The target is a chalcone isomerase domain-containing protein from Alphaproteobacteria.

Target sequence: MVKFSLRVLTILILTFLGSNATAQTAMIEKFVPEAALVGEARFKVLLFPVYDASLYAPNGNYKKSGPLVLVLNYISDLKKDRIVSTTVKTFKRREMGSSSDIKNWRKIMGEHFSDVQKGDRIMIAFPDTQTVVFSTNGSDPTYVADERFSIAFRDLWLGENIRNKGFQNKLLGLK

Starting minibinder sequence: SDEYIINVKGMTADEIADAIIKVLKKNNLPMKSEEFIRKSAKYAKKIAKKYPEDDLDVIINPKGTLFLSDAYSDEDDE

Predicted structure:
């Protein structure tokens, strides 16, 4: 009785942990076939770590227009409105779209972003050039079908005009 | 919102640091060492000088963490 109860508990714990890891891997693989890690980089502002980013692509091989997943593991707390406003400033400064585009993208980000706190995990999937998929802490994904947004949003990390080349090189698995 | 905002336009690195320290102390927020904050302020000033067209703010959250109104990280980390 005691041995059987302990074995059942052990199996349930391992199954629960294995199921969660499998569910996270399955969600990434749902959007990127044969997903494997390309690289990882820490994003810091004024010496404060904000998040650790991990990039996944088919077989770990990044291609500019290929499917990919970006996972952000937050280290700092940020409000949604702060994230959206800062991203809008970036879109404007980098001339990534028209005023009309950026107004629409602010609305999209307002609908799909959430507040983040230390320990939160944000999945951002780009299964093609027309779609962005969001999931917070393994929640049911939400979808944006907007090609211009998809291209501009992935370019925030992976575009040629990014200011922090060191961060991008690490994210791309380069030295 | 419960953020504190400091526009850094026309400020020296020491003025930025003094403004940050004043906000942290006045509001009893968690605070890194003054040495750390002065180093952070030097980064803020370096970014403001390199990109003077940017309307740059230092943001302070309730945990005393510093951000920029711009989403990009420190460029000079090797």
């Amino acid at each position: 009785m005691v041995k059987f109860s302990l074995r059942v508990l052990t199996i349930l714990i391992l199954t629960f942990l294995g199921s969660n890891a499998t569910a996270q891997t399955a969600m990434i693989e749902k959007f990127v076939p044969e997903a494997a890690l390309v690289g990882e980089a820490r994003f810091k502002v004024l010496l404060f770590p904000v998040y650790d980013a991990s990039l996944y692509a088919p077989n770990g091989n990044y291609k500019k227009s290929g499917p990919l997943v970006l996972v952000l593991n937050y280290i700092s707390d940020l409000k949604k409105d702060r994230i959206v406003s800062t991203t809008v400033k970036t879109f404007k400064r980098r001339e990534m779209g028209s005023s009309s585009d950026i107004k629409n993208w602010r609305k999209i980000m307002g609908e799909h972003f959430s507040d983040v706190q230390k320990g939160d995990r944000i999945m951002i999937a780009f299964p093609d050039t027309q779609t962005v998929v969001f999931s917070t802490n393994g929640s049911d994904p939400t979808y944006v079908a907007d090609e211009r947004f998809s291209i501009a949003f992935r370019d925030l990390w992976l575009g040629e005009n990014i200011r922090n080349k060191g961060f991008q090189n690490k994210l791309l698995g380069l030295k | 919102s419960d953020e504190y905002i400091i526009n850094v336009k026309g400020m020296t690195a020491d003025e930025i640091a003094d403004a940050i320290i004043k906000v942290l102390k006045k509001n009893n927020l968690p605070m890194k060492s003054e040495e750390f904050i002065r180093k952070s302020a030097k980064y803020a000033k370096k970014i403001a000088k390199k990109y003077p067209e940017d309307d740059l703010d230092v943001i302070i959250n309730p945990k005393g963490t510093l951000f920029l109104s711009d989403a990009y990280s420190d460029e000079d980390d090797e």

All structures and binding effects described here were predicted by computation, and none was measured.

The first candidate combined Y43L and E75D, and it outperformed the starting design in silico. Tyr43, in the binder's second helix, had rested against the target's Leu47, whereas leucine reached both Leu46 and Leu47. Binder loop position 75 stayed marginal as either Glu or Asp. A better fit to the target's leucines is a plausible cause, although neither substitution was tested alone. This candidate became the baseline.

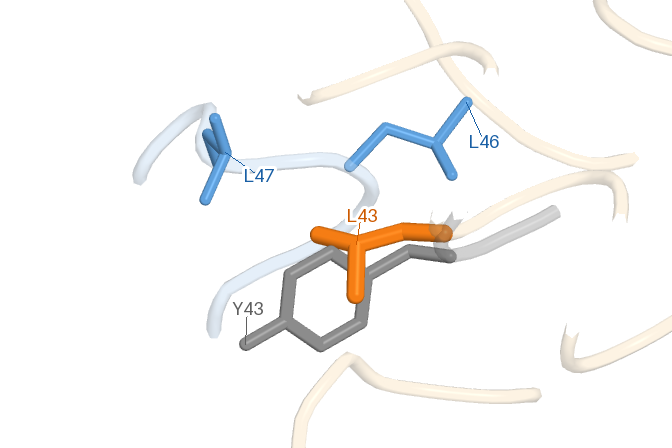
Y43L beside target Leu46 and Leu47, with the old side chain in gray, the new one in orange and the target's residues in blue. These views use one predicted model apiece and draw its polar contacts as dashes; the discussion ignores those that don't recur across predictions.

K26E left the ranking essentially unchanged. This position in the binder's first helix made no consistent contact with the target as lysine or glutamate, which probably explains why reversing its charge mattered so little. The baseline was kept.

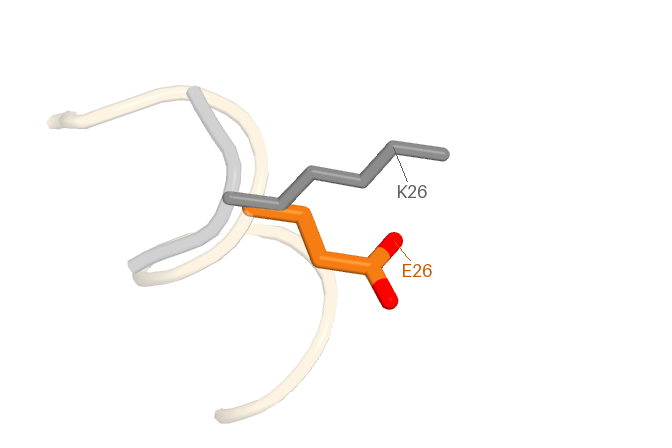
K26E, with no target residue near enough to be drawn.

The predicted effect of F67Y was negative. Phe67, in the binder's third strand, lay against the target's Val50, Ser76 and Leu78. Tyrosine kept these neighbors and added a hydrogen bond to the backbone of target Asp77. That bond may not have repaid the cost of taking a hydroxyl group out of water and into a largely nonpolar site.

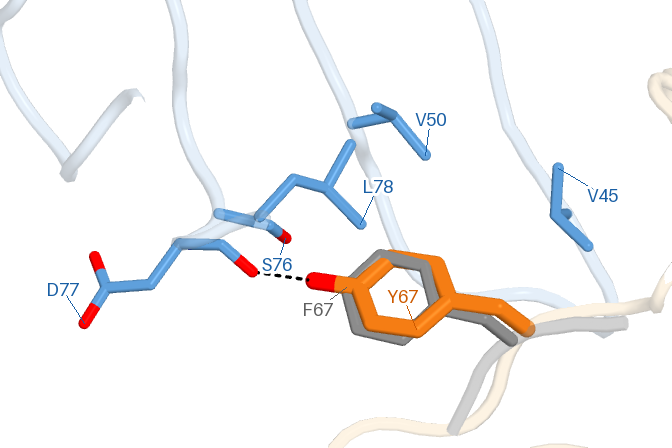
F67Y among target Val45, Val50, Ser76, Asp77 and Leu78.

A candidate carrying S69I and D77W ranked far lower than the baseline. Both binder loop positions had been largely disengaged. Ile69 now met the target's Arg82 and Thr86, and Trp77 met its Lys92 and Ser99. However, binder Leu68 lost target Val45, Asp70 lost its hydrogen bond to target Thr90, and Asp74 left target Lys44. The larger side chains may have pulled the loop out of place, though the blame cannot be divided between them.

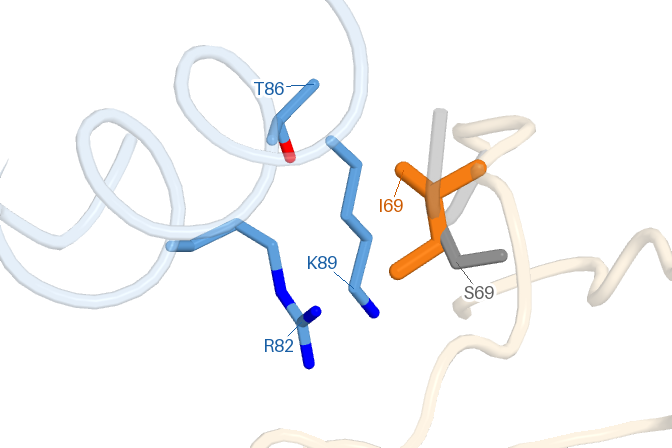
S69I near target Arg82, Thr86 and Lys89.

F67A gave a much poorer predicted binder. Alanine gave up the ring's contacts with target Val50, Ser76 and Leu78 and only grazed Val45 and Leu46. Elsewhere, binder Glu3, Asn61 and Tyr72 lost contacts with target Arg82, Asp77 and Arg93, respectively. Together with the tyrosine result, this suggested that position 67 needed bulk without a polar tip.

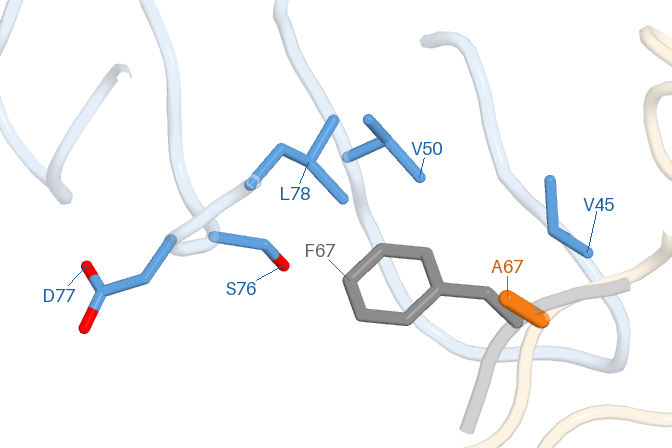
F67A with target Val45, Val50, Ser76, Asp77 and Leu78.

With A71S, the predicted effect was neutral. Ala71, in the binder's C-terminal loop, touched target Thr90, and serine kept that contact while adding backbone and side-chain hydrogen bonds to it. Such bonds often just replace bonds to water, which may be why they brought no gain. The baseline stayed as it was.

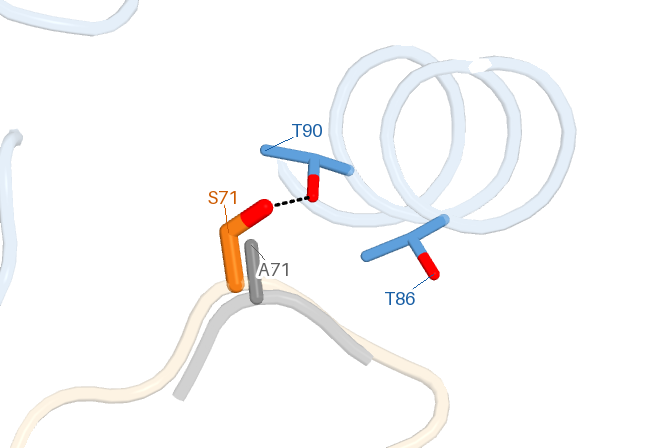
A71S next to target Thr86 and Thr90.

L66N was expected to hurt binding severely. Leu66, in the binder's third strand, contacted the target's Leu46 and Phe48, but asparagine retained only Phe48. Binder Tyr72 also lost target Arg93, and a new backbone hydrogen bond from binder Ser73 to target Asn164 did not compensate. A polar amide was probably a poor partner for this hydrophobic target loop.

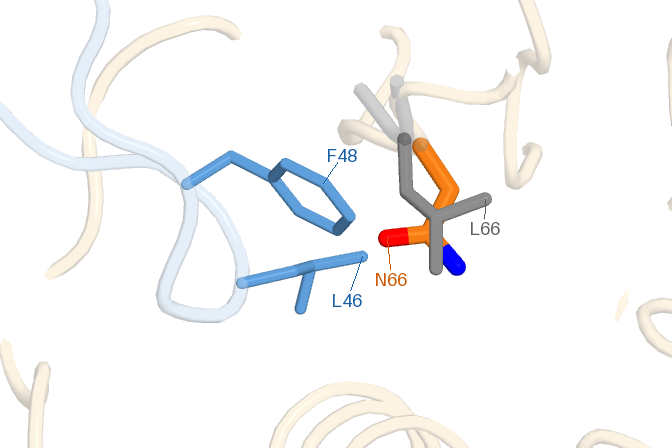
L66N beside target Leu46 and Phe48.

The E3L candidate underperformed badly in silico. Glu3, near the binder's N-terminus, had lain against target Arg82 and formed a salt bridge with it, which leucine cannot do. The variant could not be placed on the target with confidence, so its contacts were unknown, and the importance of that charge pair remained an inference.

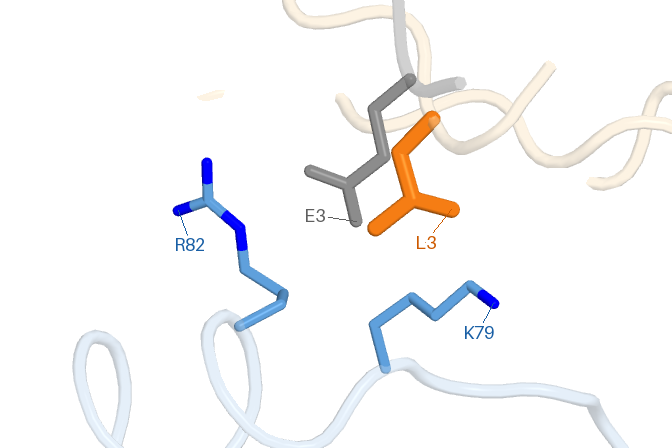
E3L near target Lys79 and Arg82.

Y72W produced a far better predicted binder. In the binder's C-terminal loop, Tyr72 had simply leaned on target Arg93. Tryptophan settled among the target's Phe43, Thr90, Leu156, Trp157, Ile162 and Phe167, while its backbone hydrogen-bonded to Arg93. Binder Ser73 traded target Phe43 and Asn164 for hydrogen bonds to Arg163, binder Asp54 gained a backbone hydrogen bond to target Lys89, and binder Lys63 eased away from target Asp77. The large indole ring most likely helped by filling a hydrophobic pocket that tyrosine had left unused. This candidate became the new baseline.

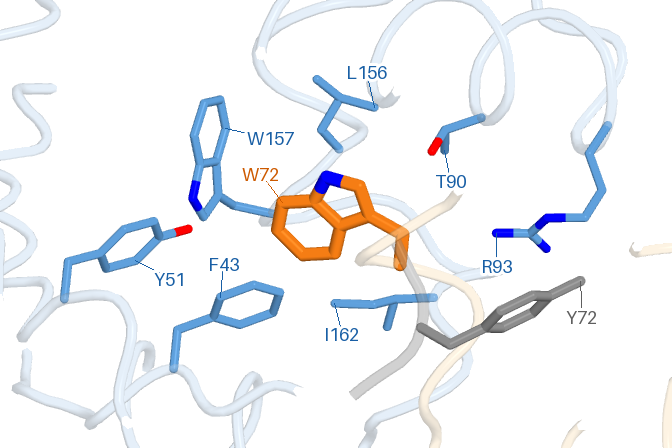
Y72W with target Phe43, Tyr51, Thr90, Arg93, Leu156, Trp157 and Ile162.

I59D ranked below the baseline. Ile59, in the binder's second strand, lay against target Arg82. Aspartate kept the contact and added a salt bridge, while binder Ser73 lost a hydrogen bond to target Arg163. Aspartate is poorly suited to strands and costly to shield from water, and those drawbacks may have outweighed the charge pairing.

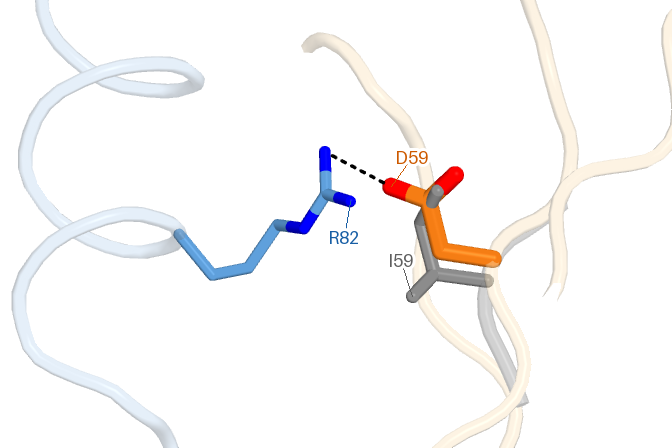
I59D beside target Arg82.

Pairing S69P with D74T had a strongly negative predicted effect. Binder Ser69 had hydrogen-bonded to target Thr86 and Lys89, whereas proline merely touched Lys89. Binder Thr74 preserved aspartate's bond to the backbone of target Leu46 and added a backbone bond to Asn164. Binder Asp54 and Asp55 lost their backbone bonds to target Lys89, as did Trp72 to target Arg93. Proline, being rigid and lacking a backbone NH, may have distorted the loop, but its effect was not isolated.

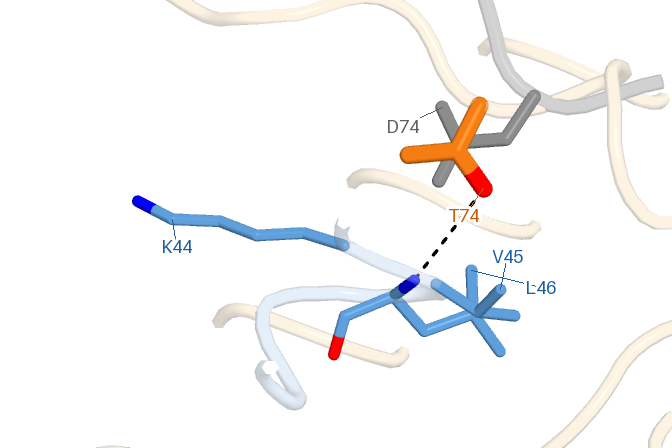
D74T near target Lys44, Val45 and Leu46.

I59F together with E78S ranked about level with the baseline and was not carried forward. Phenylalanine contacted target Arg82 as isoleucine had. At the binder's C-terminus, Glu78 had only brushed target Lys44 and Leu47, and serine made a backbone hydrogen bond to Lys44. Unless the effects cancelled, position 59 seemed to accept another nonpolar residue more readily than aspartate.

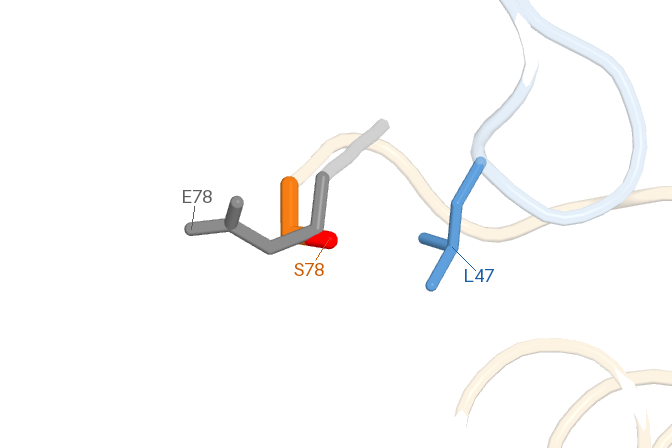
E78S near target Leu47.

The combination of A44W and S69Y was a much poorer predicted binder. Ala44, in the binder's second helix, had sat against target Leu46, which tryptophan scarcely reached. Binder Tyr69 kept the backbone bond to target Thr86 but replaced serine's hydrogen bond to Lys89 with simple contact. Although binder Lys39 gained target Leu47, binder Ser40 lost its hydrogen bond to Leu46, Val58 lost contact with the same leucine, and Asp54 lost its bond to target Lys89. Either large ring could have crowded a site suited to a small residue.

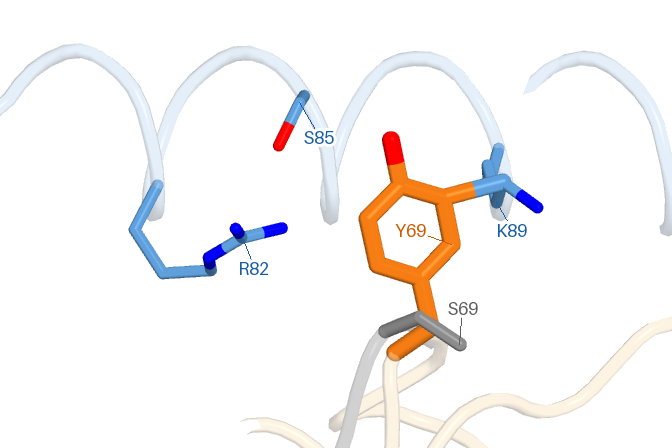
S69Y with target Arg82, Ser85 and Lys89.

D54R and E78Q together ranked far lower. Asp54, in a binder loop, had formed a salt bridge with target Arg163 and a backbone hydrogen bond to Lys89. Arginine instead brought positive charge close to target Arg93 and Arg163, and binder Asp55, Ser69 and Asp70 also lost interactions with Lys89. Binder Gln78 made no lasting contact where glutamate had made little. Repulsion at position 54 was the likelier cause, though it was not tested separately.

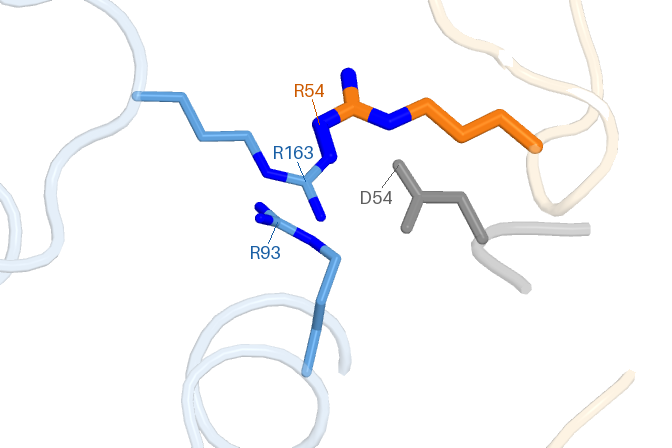
D54R near target Arg93 and Arg163.

A71L made no appreciable difference in silico. In this baseline, binder Ala71 touched target Phe43 and bonded to Thr86 through its backbone. Leucine contacted target Phe43, Val45 and Thr86, while binder Ser69 lost its hydrogen bond to target Lys89. As with serine earlier, the position appeared tolerant without offering a gain, and alanine was retained.

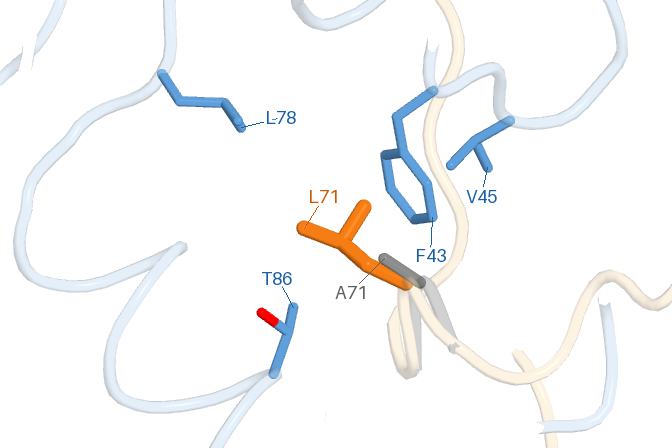
A71L among target Phe43, Val45, Leu78 and Thr86.

S73D was expected to hurt binding. Binder Ser73 had held target Arg163 through backbone and side-chain hydrogen bonds. Aspartate still touched Arg163 but exchanged those bonds for salt bridges with target Arg93 and Arg94. The neighboring Trp72 lost target Ile162 and Phe167, along with its backbone bond to Arg93, suggesting that the new charge pairs drew the tryptophan partly out of its pocket.

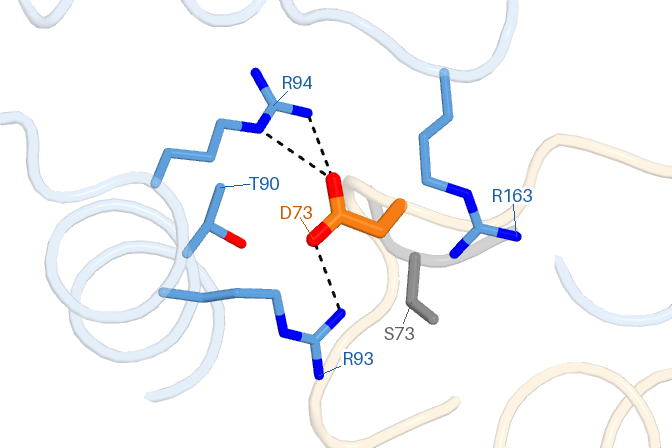
S73D with target Thr90, Arg93, Arg94 and Arg163.

A candidate with L43F and V58S fell far below the baseline in silico. Binder Leu43 had covered target Leu46 and Leu47, and Val58, in the binder's second strand, had also contacted Leu46. The variant had no reliable placement on the target, so no new contacts could be read. A bulkier helix residue, a small polar strand residue, or both may have disrupted the surface that received Leu46.

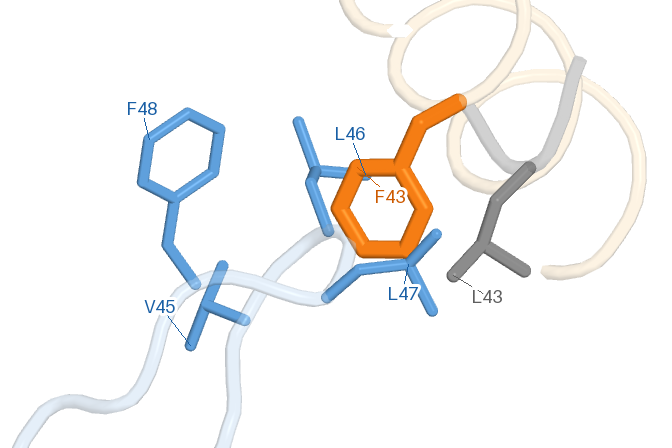
L43F, with the variant laid onto the earlier design's pose, near target Val45, Leu46, Leu47 and Phe48.

The best design overall carried Y43L, E75D and Y72W. It ranked far higher than the starting design, and its interface was predicted with confidence.

Final sequence: SDEYIINVKGMTADEIADAIIKVLKKNNLPMKSEEFIRKSAKLAKKIAKKYPEDDLDVIINPKGTLFLSDAWSDDDDE

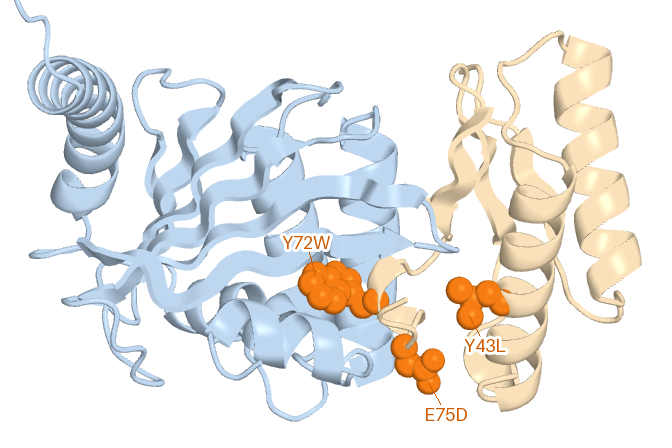
The final complex, with the target in pale blue, the binder in pale orange and the side chains that differ from the start as orange spheres.

For this target, the predictions favored hydrophobic contact in three places. Binder Trp72 filled the pocket lined by target Phe43, Leu156, Trp157, Ile162 and Phe167. Binder Phe67 lay against target Val45, Val50 and Leu78, where neither alanine nor tyrosine could replace it. Binder Leu66, along with Phe36, Leu43, Ala44, Val58 and Leu68, surrounded the target's Leu46–Phe48 loop.

Around these, the predictions favored acidic residues at binder positions 3 and 54, facing target Arg82 and Arg163, serines at 69 and 73 for hydrogen bonding, and a nonpolar residue at 59. Binder positions 26 and 71 tolerated the changes tried. Polar residues at 58 or 66, large rings at 44, bulk or proline at 69, and positive charge at 54 all appeared in poorer predicted binders, although only the change at 66 was tested alone. Added salt bridges and hydrogen bonds were not enough to raise the ranking, and they were best avoided where they disturbed the hydrophobic contacts.